The target is a head-tail adaptor protein from Blastochloris, possibly just one domain of it.

Target sequence: MTAAADLSTRLVIEAPHEVPDGAGGVTRTFVDAGRLWAKLAPLAMDARVIADSSLGVLTHRATVRARAELSTAHRLRLGARRFRIRAVRDAGRFLELLLEEERG

Starting nanobody, numbered sequentially along the chain: EVQLLESGGGLVQPGGSLRLSCAASGRTLSTYVVGWFRQAPGKGREFVATIYWESGTAYYGDSVKGRFTISRDNSKNTAYLQMNSLRAEDTAVYYCAAVTIGKPSLYSEKSYDYWGQGTQVTVSS

Predicted starting complex, target first:
């Protein structure tokens, strides 16, 4: 069972942001939209093998306090490490986020 | 629900300054983006500025870059638009708007869910 004190990792929330490209289209980037506290844990190897190919290769799970706006459109960052949110699961007072760490 | 109330509009001479306020109520804004739009007579709403509340990351329309500054004061649950070097073409009704983070097209009025009633700014000699 996750307690609030277990949420000890400070992650940056990145949100998608469109910027006009000057040619009638847009460039989509990710921008710093805020912070959250998470319990960040790597996934066991067998859990990674079960991952759906449409979700990519899941590498981590993050547990955060429940909040309505988080979705797979957002990303998370810990320093230089970047994580795509591949799934958001409702866990009562918390959300469980299934993450893929991006390689540069 | 988020409720927004603009204030600070008025009559000002060209070259002058004015600060608009957007007081929010209903909930804290940490997971929101707050923006300013304006509508001159006979025209559509034009994007002015937007700010990610928690991070302070801000963006501006081309017509106001370098002259306007968006900011917020979390303790007062209020966003501000500081308008300097005002010109006649800045005359408009200014609207405050808000939406949760995650909408990518923040320069489009269609992305925003909550709107204030507007405050008139008139720049006249």

All structures and outcomes here come from computer predictions evaluated at the interface, and none has been measured.

The first step is G102F/L106H/Y107N, all in the binder's CDR3. G102 grazes the target's A15, P16 and H74, L106 rests against H17, and Y107 against E18 and P20. The variant is predicted to weaken binding greatly, and the starting design remains the baseline. No reliable binding mode emerges. Phenylalanine may not fit where glycine sat, and asparagine offers P20 much less surface than tyrosine.

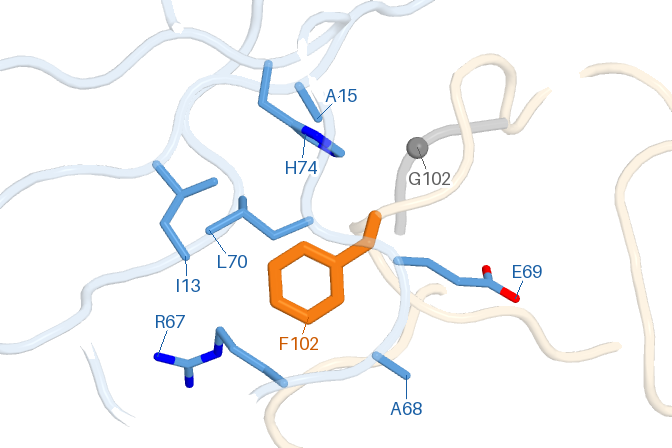
G102F near target I13, A15, E69 and H74, with the old side chain gray, the new one orange and target residues blue. Only one of the repeated predictions is pictured each time, with dashes for its possible hydrogen bonds; the text counts only contacts that most of the models share.

T100R/K103V/L106N also edits CDR3, where T100 lies against target E69, K103 brushes P16 and L106 contacts H17. It is far inferior by the score and is dropped. Arginine beside a glutamate looks attractive on paper, but the model cannot place this variant with confidence. The long side chain may not suit the space threonine occupied.

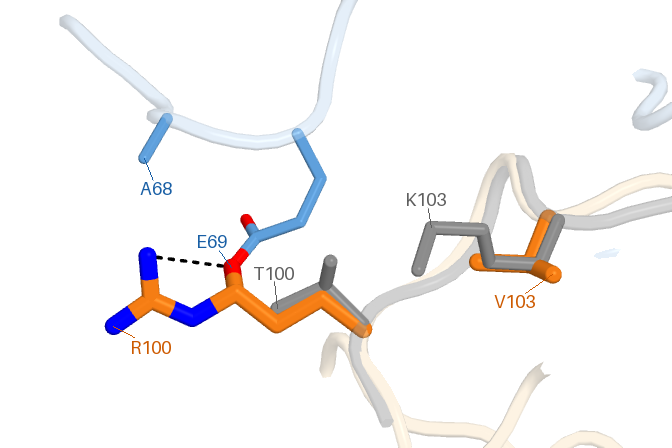
T100R and K103V with target A68 and E69.

Next comes T57N/I101L/P104A. In CDR2, T57 hydrogen bonds to the target's D32 backbone. In CDR3, I101 contacts A33 and E69 and bonds through its backbone to H74, while P104 touches P16, E18 and R28 and forms a backbone hydrogen bond with E18. The set is computed to be unfavorable and is not kept. Its pose is uncertain. One possibility is that proline's rigidity holds the loop in register with E18, and alanine lets it slip.

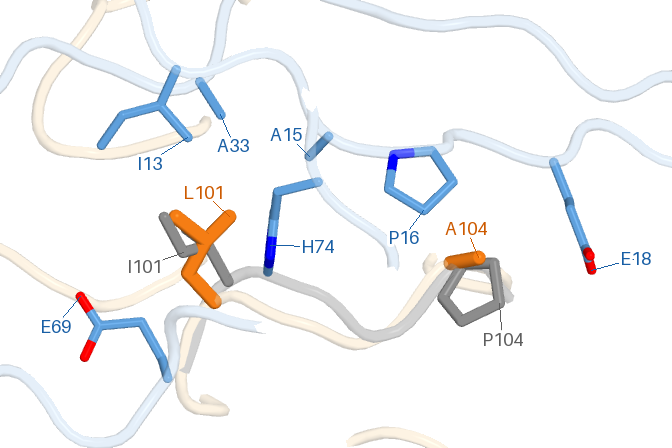
I101L and P104A among target P16, E18, A33, E69 and H74.

Y52R/T100Y/P104Y reaches both loops. Y52 in CDR2 hydrogen bonds to target H17 and covers V31 and A33, T100 meets E69, and P104 sits on P16, E18 and R28. Predicted binding weakens sharply, so the baseline stands. With no trustworthy pose, the cause is a guess: arginine puts charge on a nonpolar patch, and the new tyrosines may crowd CDR3.

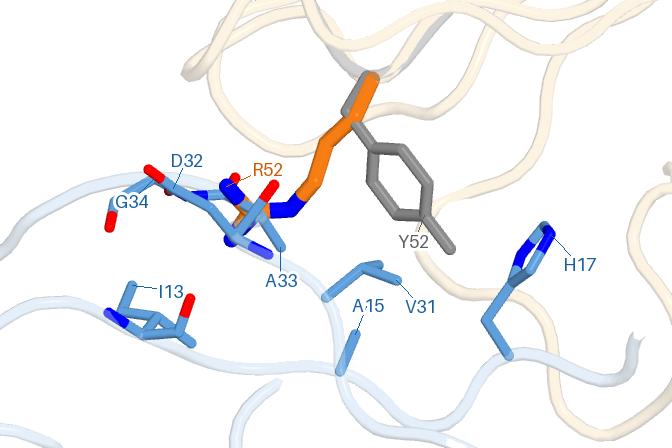
Y52R, overlaid on the baseline pose, near target H17, V31 and A33.

P104D/Y107T replaces the CDR3 residues that lie along the target's P16, E18 and P20. The computed effect is strongly unfavorable, and both edits are discarded. No convincing complex forms in the model. Aspartate would bring negative charge close to E18, and threonine probably cannot cover what the tyrosine ring did.

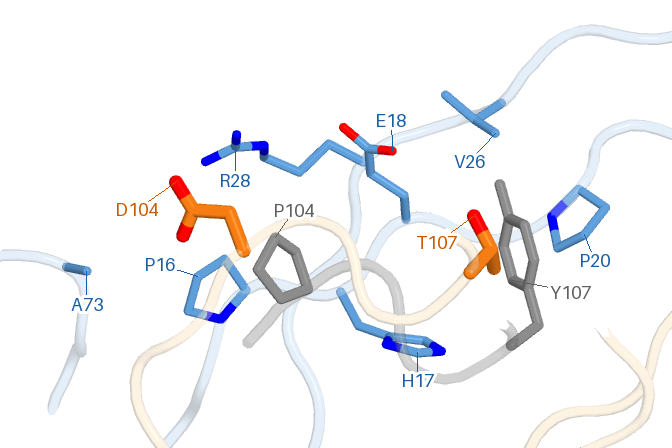
P104D and Y107T beside target P16, E18, P20 and R28.

In Y52W/I101L/G102E, the binder changes at the tyrosine bonded to target H17, the isoleucine against A33 and E69, and the glycine skimming A15, P16 and H74. By the score it falls far below the baseline, which is retained. The placement is again unreliable. Tryptophan keeps an aromatic ring but loses the hydroxyl, and glutamate adds bulk and charge not far from E69, so either could be responsible.

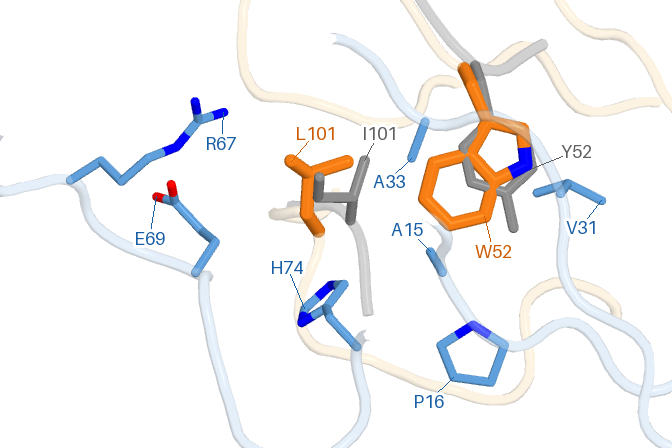
Y52W and I101L with target A15, V31, A33, E69 and H74.

Y59F/I101H/S105G edits Y59 in CDR2, which touches target H17, along with I101, against A33 and E69, and S105 in CDR3, which only brushes E18. This combination is predicted to strengthen binding greatly and becomes the baseline. F59 contacts V31 as well as H17. H101 keeps the isoleucine's contacts, including the backbone bond, and adds packing and a side-chain hydrogen bond with H74. G105 still just grazes E18, and the binder's E54 loses its packing against R35.

Histidine plausibly suits this partly polar site because its ring can both pack and hydrogen bond, while phenylalanine suits the nonpolar V31. The edits arrive together, though, so none can take the credit alone.

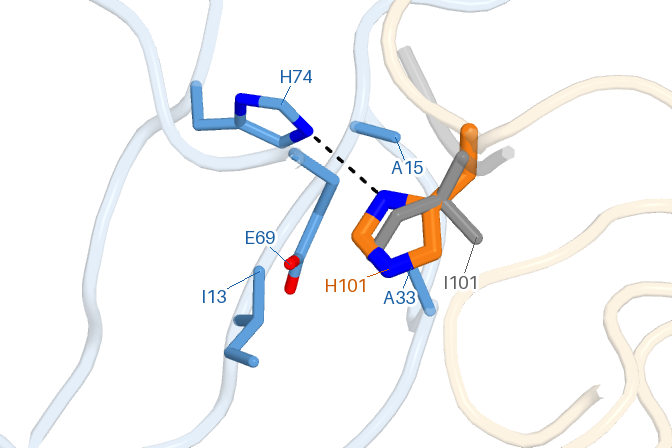
I101H among target I13, A15, A33, E69 and H74.

From there, T57Y/H101D/G105Y alters T57, bonded to the target's D32 backbone, H101, engaged with A33, E69 and H74, and G105, close to E18. It is computed to be highly unfavorable and goes no further. The model finds no dependable pose. Aspartate likely clashes in charge with E69, and both tyrosines need much more room than the residues they replace.

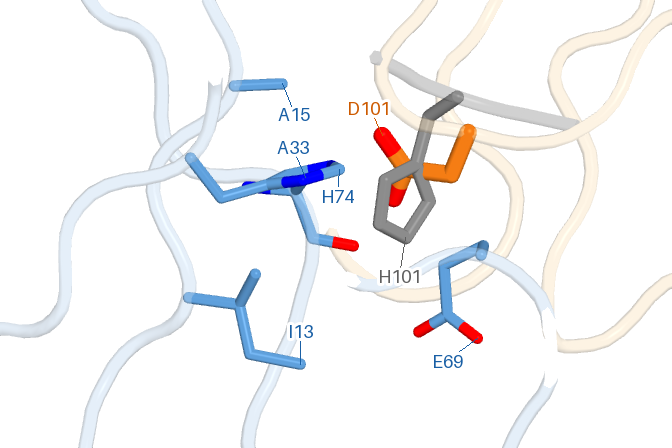
H101D, overlaid on the baseline pose, near target A33, E69 and H74.

The pair T57P/Y107R swaps out the threonine bonded to target D32 and the tyrosine that now spans E18, P20 and V26. A large predicted loss of binding leaves the baseline unchanged. The binder's position is unresolved. Proline cannot donate a hydrogen bond and may distort CDR2, and any attraction between arginine and E18 may not repay the loss of the ring.

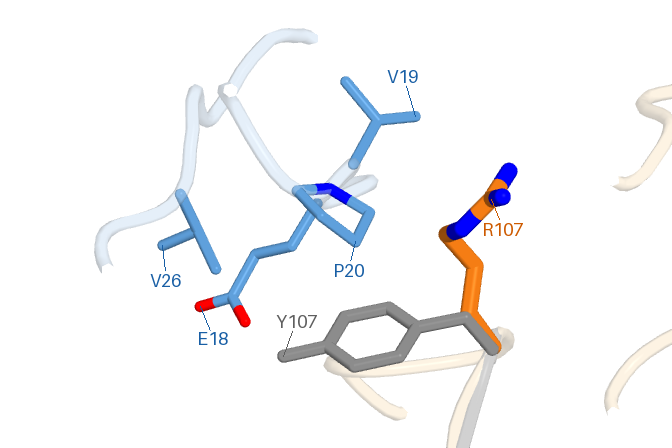
Y107R, overlaid on the baseline pose, beside target E18, V19, P20 and V26.

Y52S/E54F/H101L touches both loops again. Y52 covers target A15, V31 and A33 and bonds to H17, E54 in CDR2 lies on G34 and bonds to the R35 backbone, and H101 bonds to H74. The result is much inferior by the score and is set aside. No clear binding mode is found, perhaps because serine is too short to replace tyrosine, and neither phenylalanine nor leucine has a side chain that can hydrogen bond.

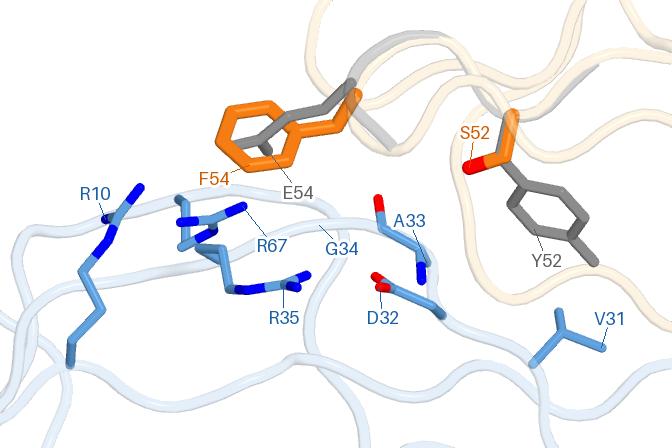
E54F and Y52S, overlaid on the baseline pose, along target V31 to R35.

E54D/T57N stays within CDR2, where E54 contacts the target's G34 and the R35 backbone, and T57 bonds to the D32 backbone. It is computed to be favorable, and both edits carry forward. D54 and N57 make the same contacts as their predecessors, and the binder's P104 loses touch with R28, so the contacts do not explain the gain. Short polar side chains may simply meet this strand's backbone more comfortably. T57N also appeared in an earlier losing set, a reminder that a group's outcome says little about each member.

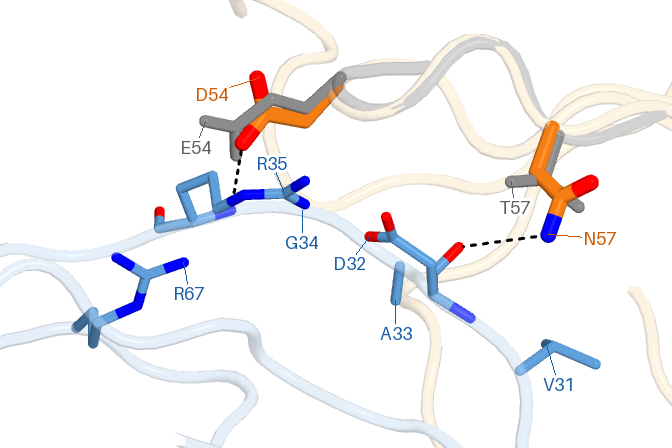
E54D and T57N along target V31, D32, A33, G34 and R35.

S55D/F59L follows, also in CDR2. S55 nestles against target D32 and A33 and bonds to the D32 backbone, while F59 lies on H17 and V31. The model predicts much weaker binding, and the baseline holds. It offers no credible pose. Aspartate would face the like charge of D32 and lacks serine's hydrogen bond donor, and leucine gives up the flat ring.

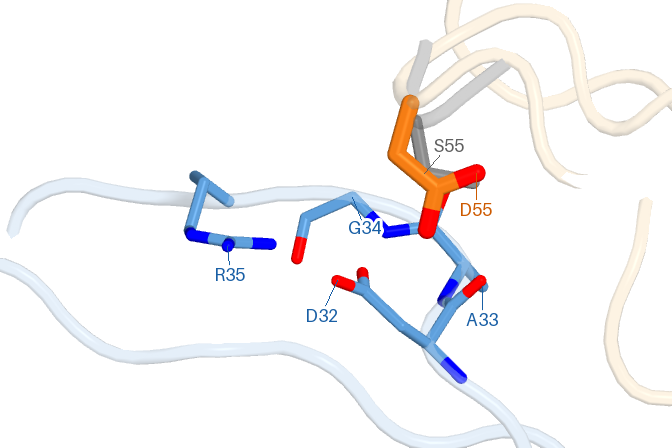
S55D, overlaid on the baseline pose, next to target D32, A33, G34 and R35.

G102S/K103S/S111G edits CDR3 positions with little direct contact. G102 skims target A15, P16, A73 and H74, K103 grazes P16, and S111 has no consistent partner. The variant is superior by the score and takes over as the baseline. S102 lightly touches P16, E69 and H74, S103 still grazes P16, and G111 makes no lasting contact. The clearer change is at the binder's unedited Y107, which gains packing and a hydrogen bond with H17. The benefit may therefore be indirect, through a loop shape that seats the tyrosine better.

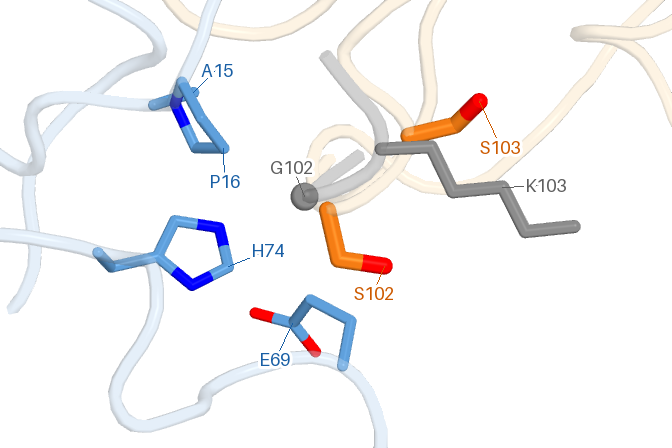
G102S and K103S near target A15, P16, E69 and H74.

T31Y/Y52R/S103N involves all three CDRs. T31 in CDR1 rests on target E69, Y52 engages H17, V31 and A33, and S103 brushes P16. Its computed effect is very unfavorable, so it is not adopted. The complex cannot be modelled with confidence. As before, arginine seems a poor match for V31 and A33, though a bulky tyrosine beside E69 could also contribute.

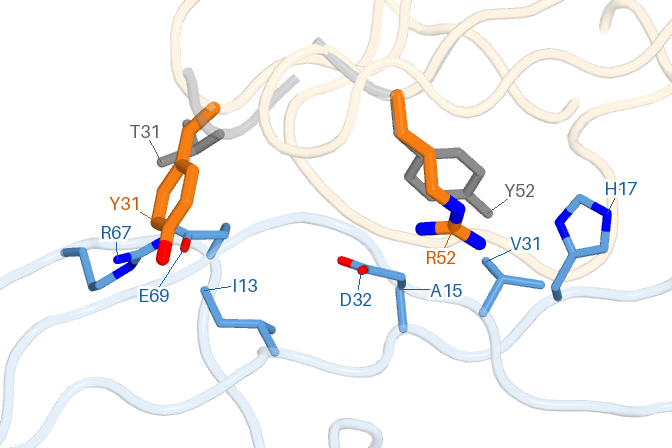
Y52R and T31Y, overlaid on the baseline pose, with target H17, V31 and E69.

Y52L/P104E/G105V changes the tyrosine bonded to target H17, the proline against P16 and E18, and the glycine next to E18. It is predicted to weaken binding substantially and is also left behind. There is no firm pose to inspect. Leucine cannot make the bond to H17, glutamate may repel E18, and valine restricts a backbone that glycine left flexible.

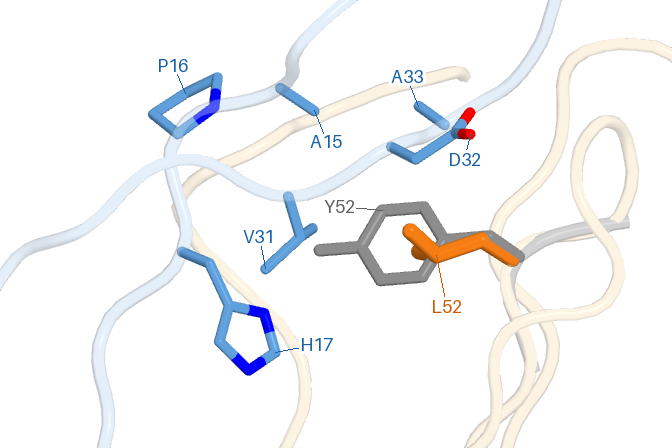
Y52L, overlaid on the baseline pose, near target A15, H17, V31 and A33.

T31M/Y52I/D54Q replaces the threonine on target E69, the tyrosine on H17, V31 and A33, and the aspartate bonded to the R35 backbone. This variant is far inferior by the score, and the baseline stays. Its docking is uncertain. Isoleucine preserves nonpolar character without tyrosine's reach or hydroxyl, which may matter most, although the other edits cannot be ruled out.

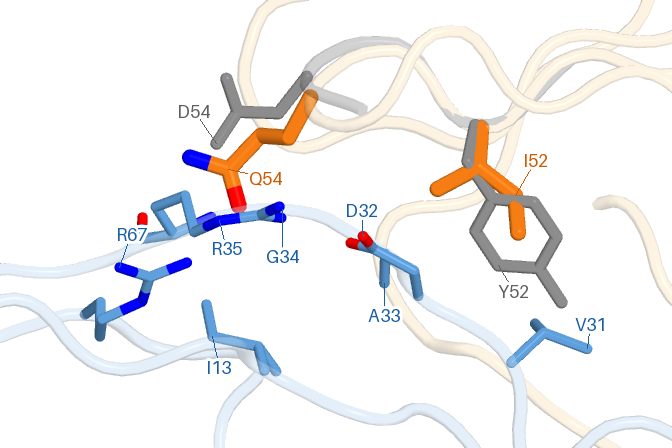
Y52I and D54Q, overlaid on the baseline pose, along target V31 to R35.

The best design overall carries E54D/T57N/Y59F/I101H/G102S/K103S/S105G/S111G. It has a confidently modelled interface and is predicted to bind much more strongly than the starting nanobody.

Final sequence: EVQLLESGGGLVQPGGSLRLSCAASGRTLSTYVVGWFRQAPGKGREFVATIYWDSGNAFYGDSVKGRFTISRDNSKNTAYLQMNSLRAEDTAVYYCAAVTHSSPGLYSEKGYDYWGQGTQVTVSS

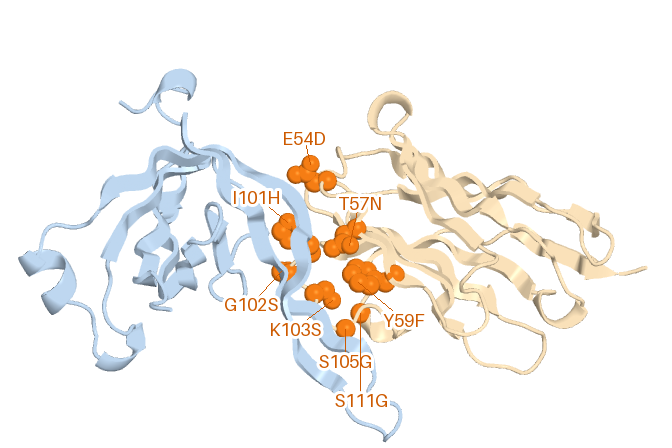
The final complex, with the target pale blue, the binder pale orange and side chains that differ from the start as orange spheres.

The predictions favor a binder that combines aromatic rings around the target's H17 with short polar side chains along its D32 to R35 strand. The binder's Y52 and Y107 both hydrogen bond to H17, with Y52 also covering V31 and A33, Y107 covering E18 to P20, and F59 adding contact with H17 and V31. D54, S55 and N57 bond to the strand's backbone. P104 lies against P16 and pairs its backbone with E18, H101 contacts A33 and E69 and bonds to H74, and the compact T31 and T100 rest on E69. Small residues are favored at 102, 103 and 105.

Every variant that replaces Y52, P104 or Y107 fares worse in the predictions, so those are best kept. It also looks wise to avoid bulky residues at the small positions, and acidic ones at 55, 101 and 104, which face the target's D32, E69 and E18. Since every step combines edits, these preferences are inferences about individual positions.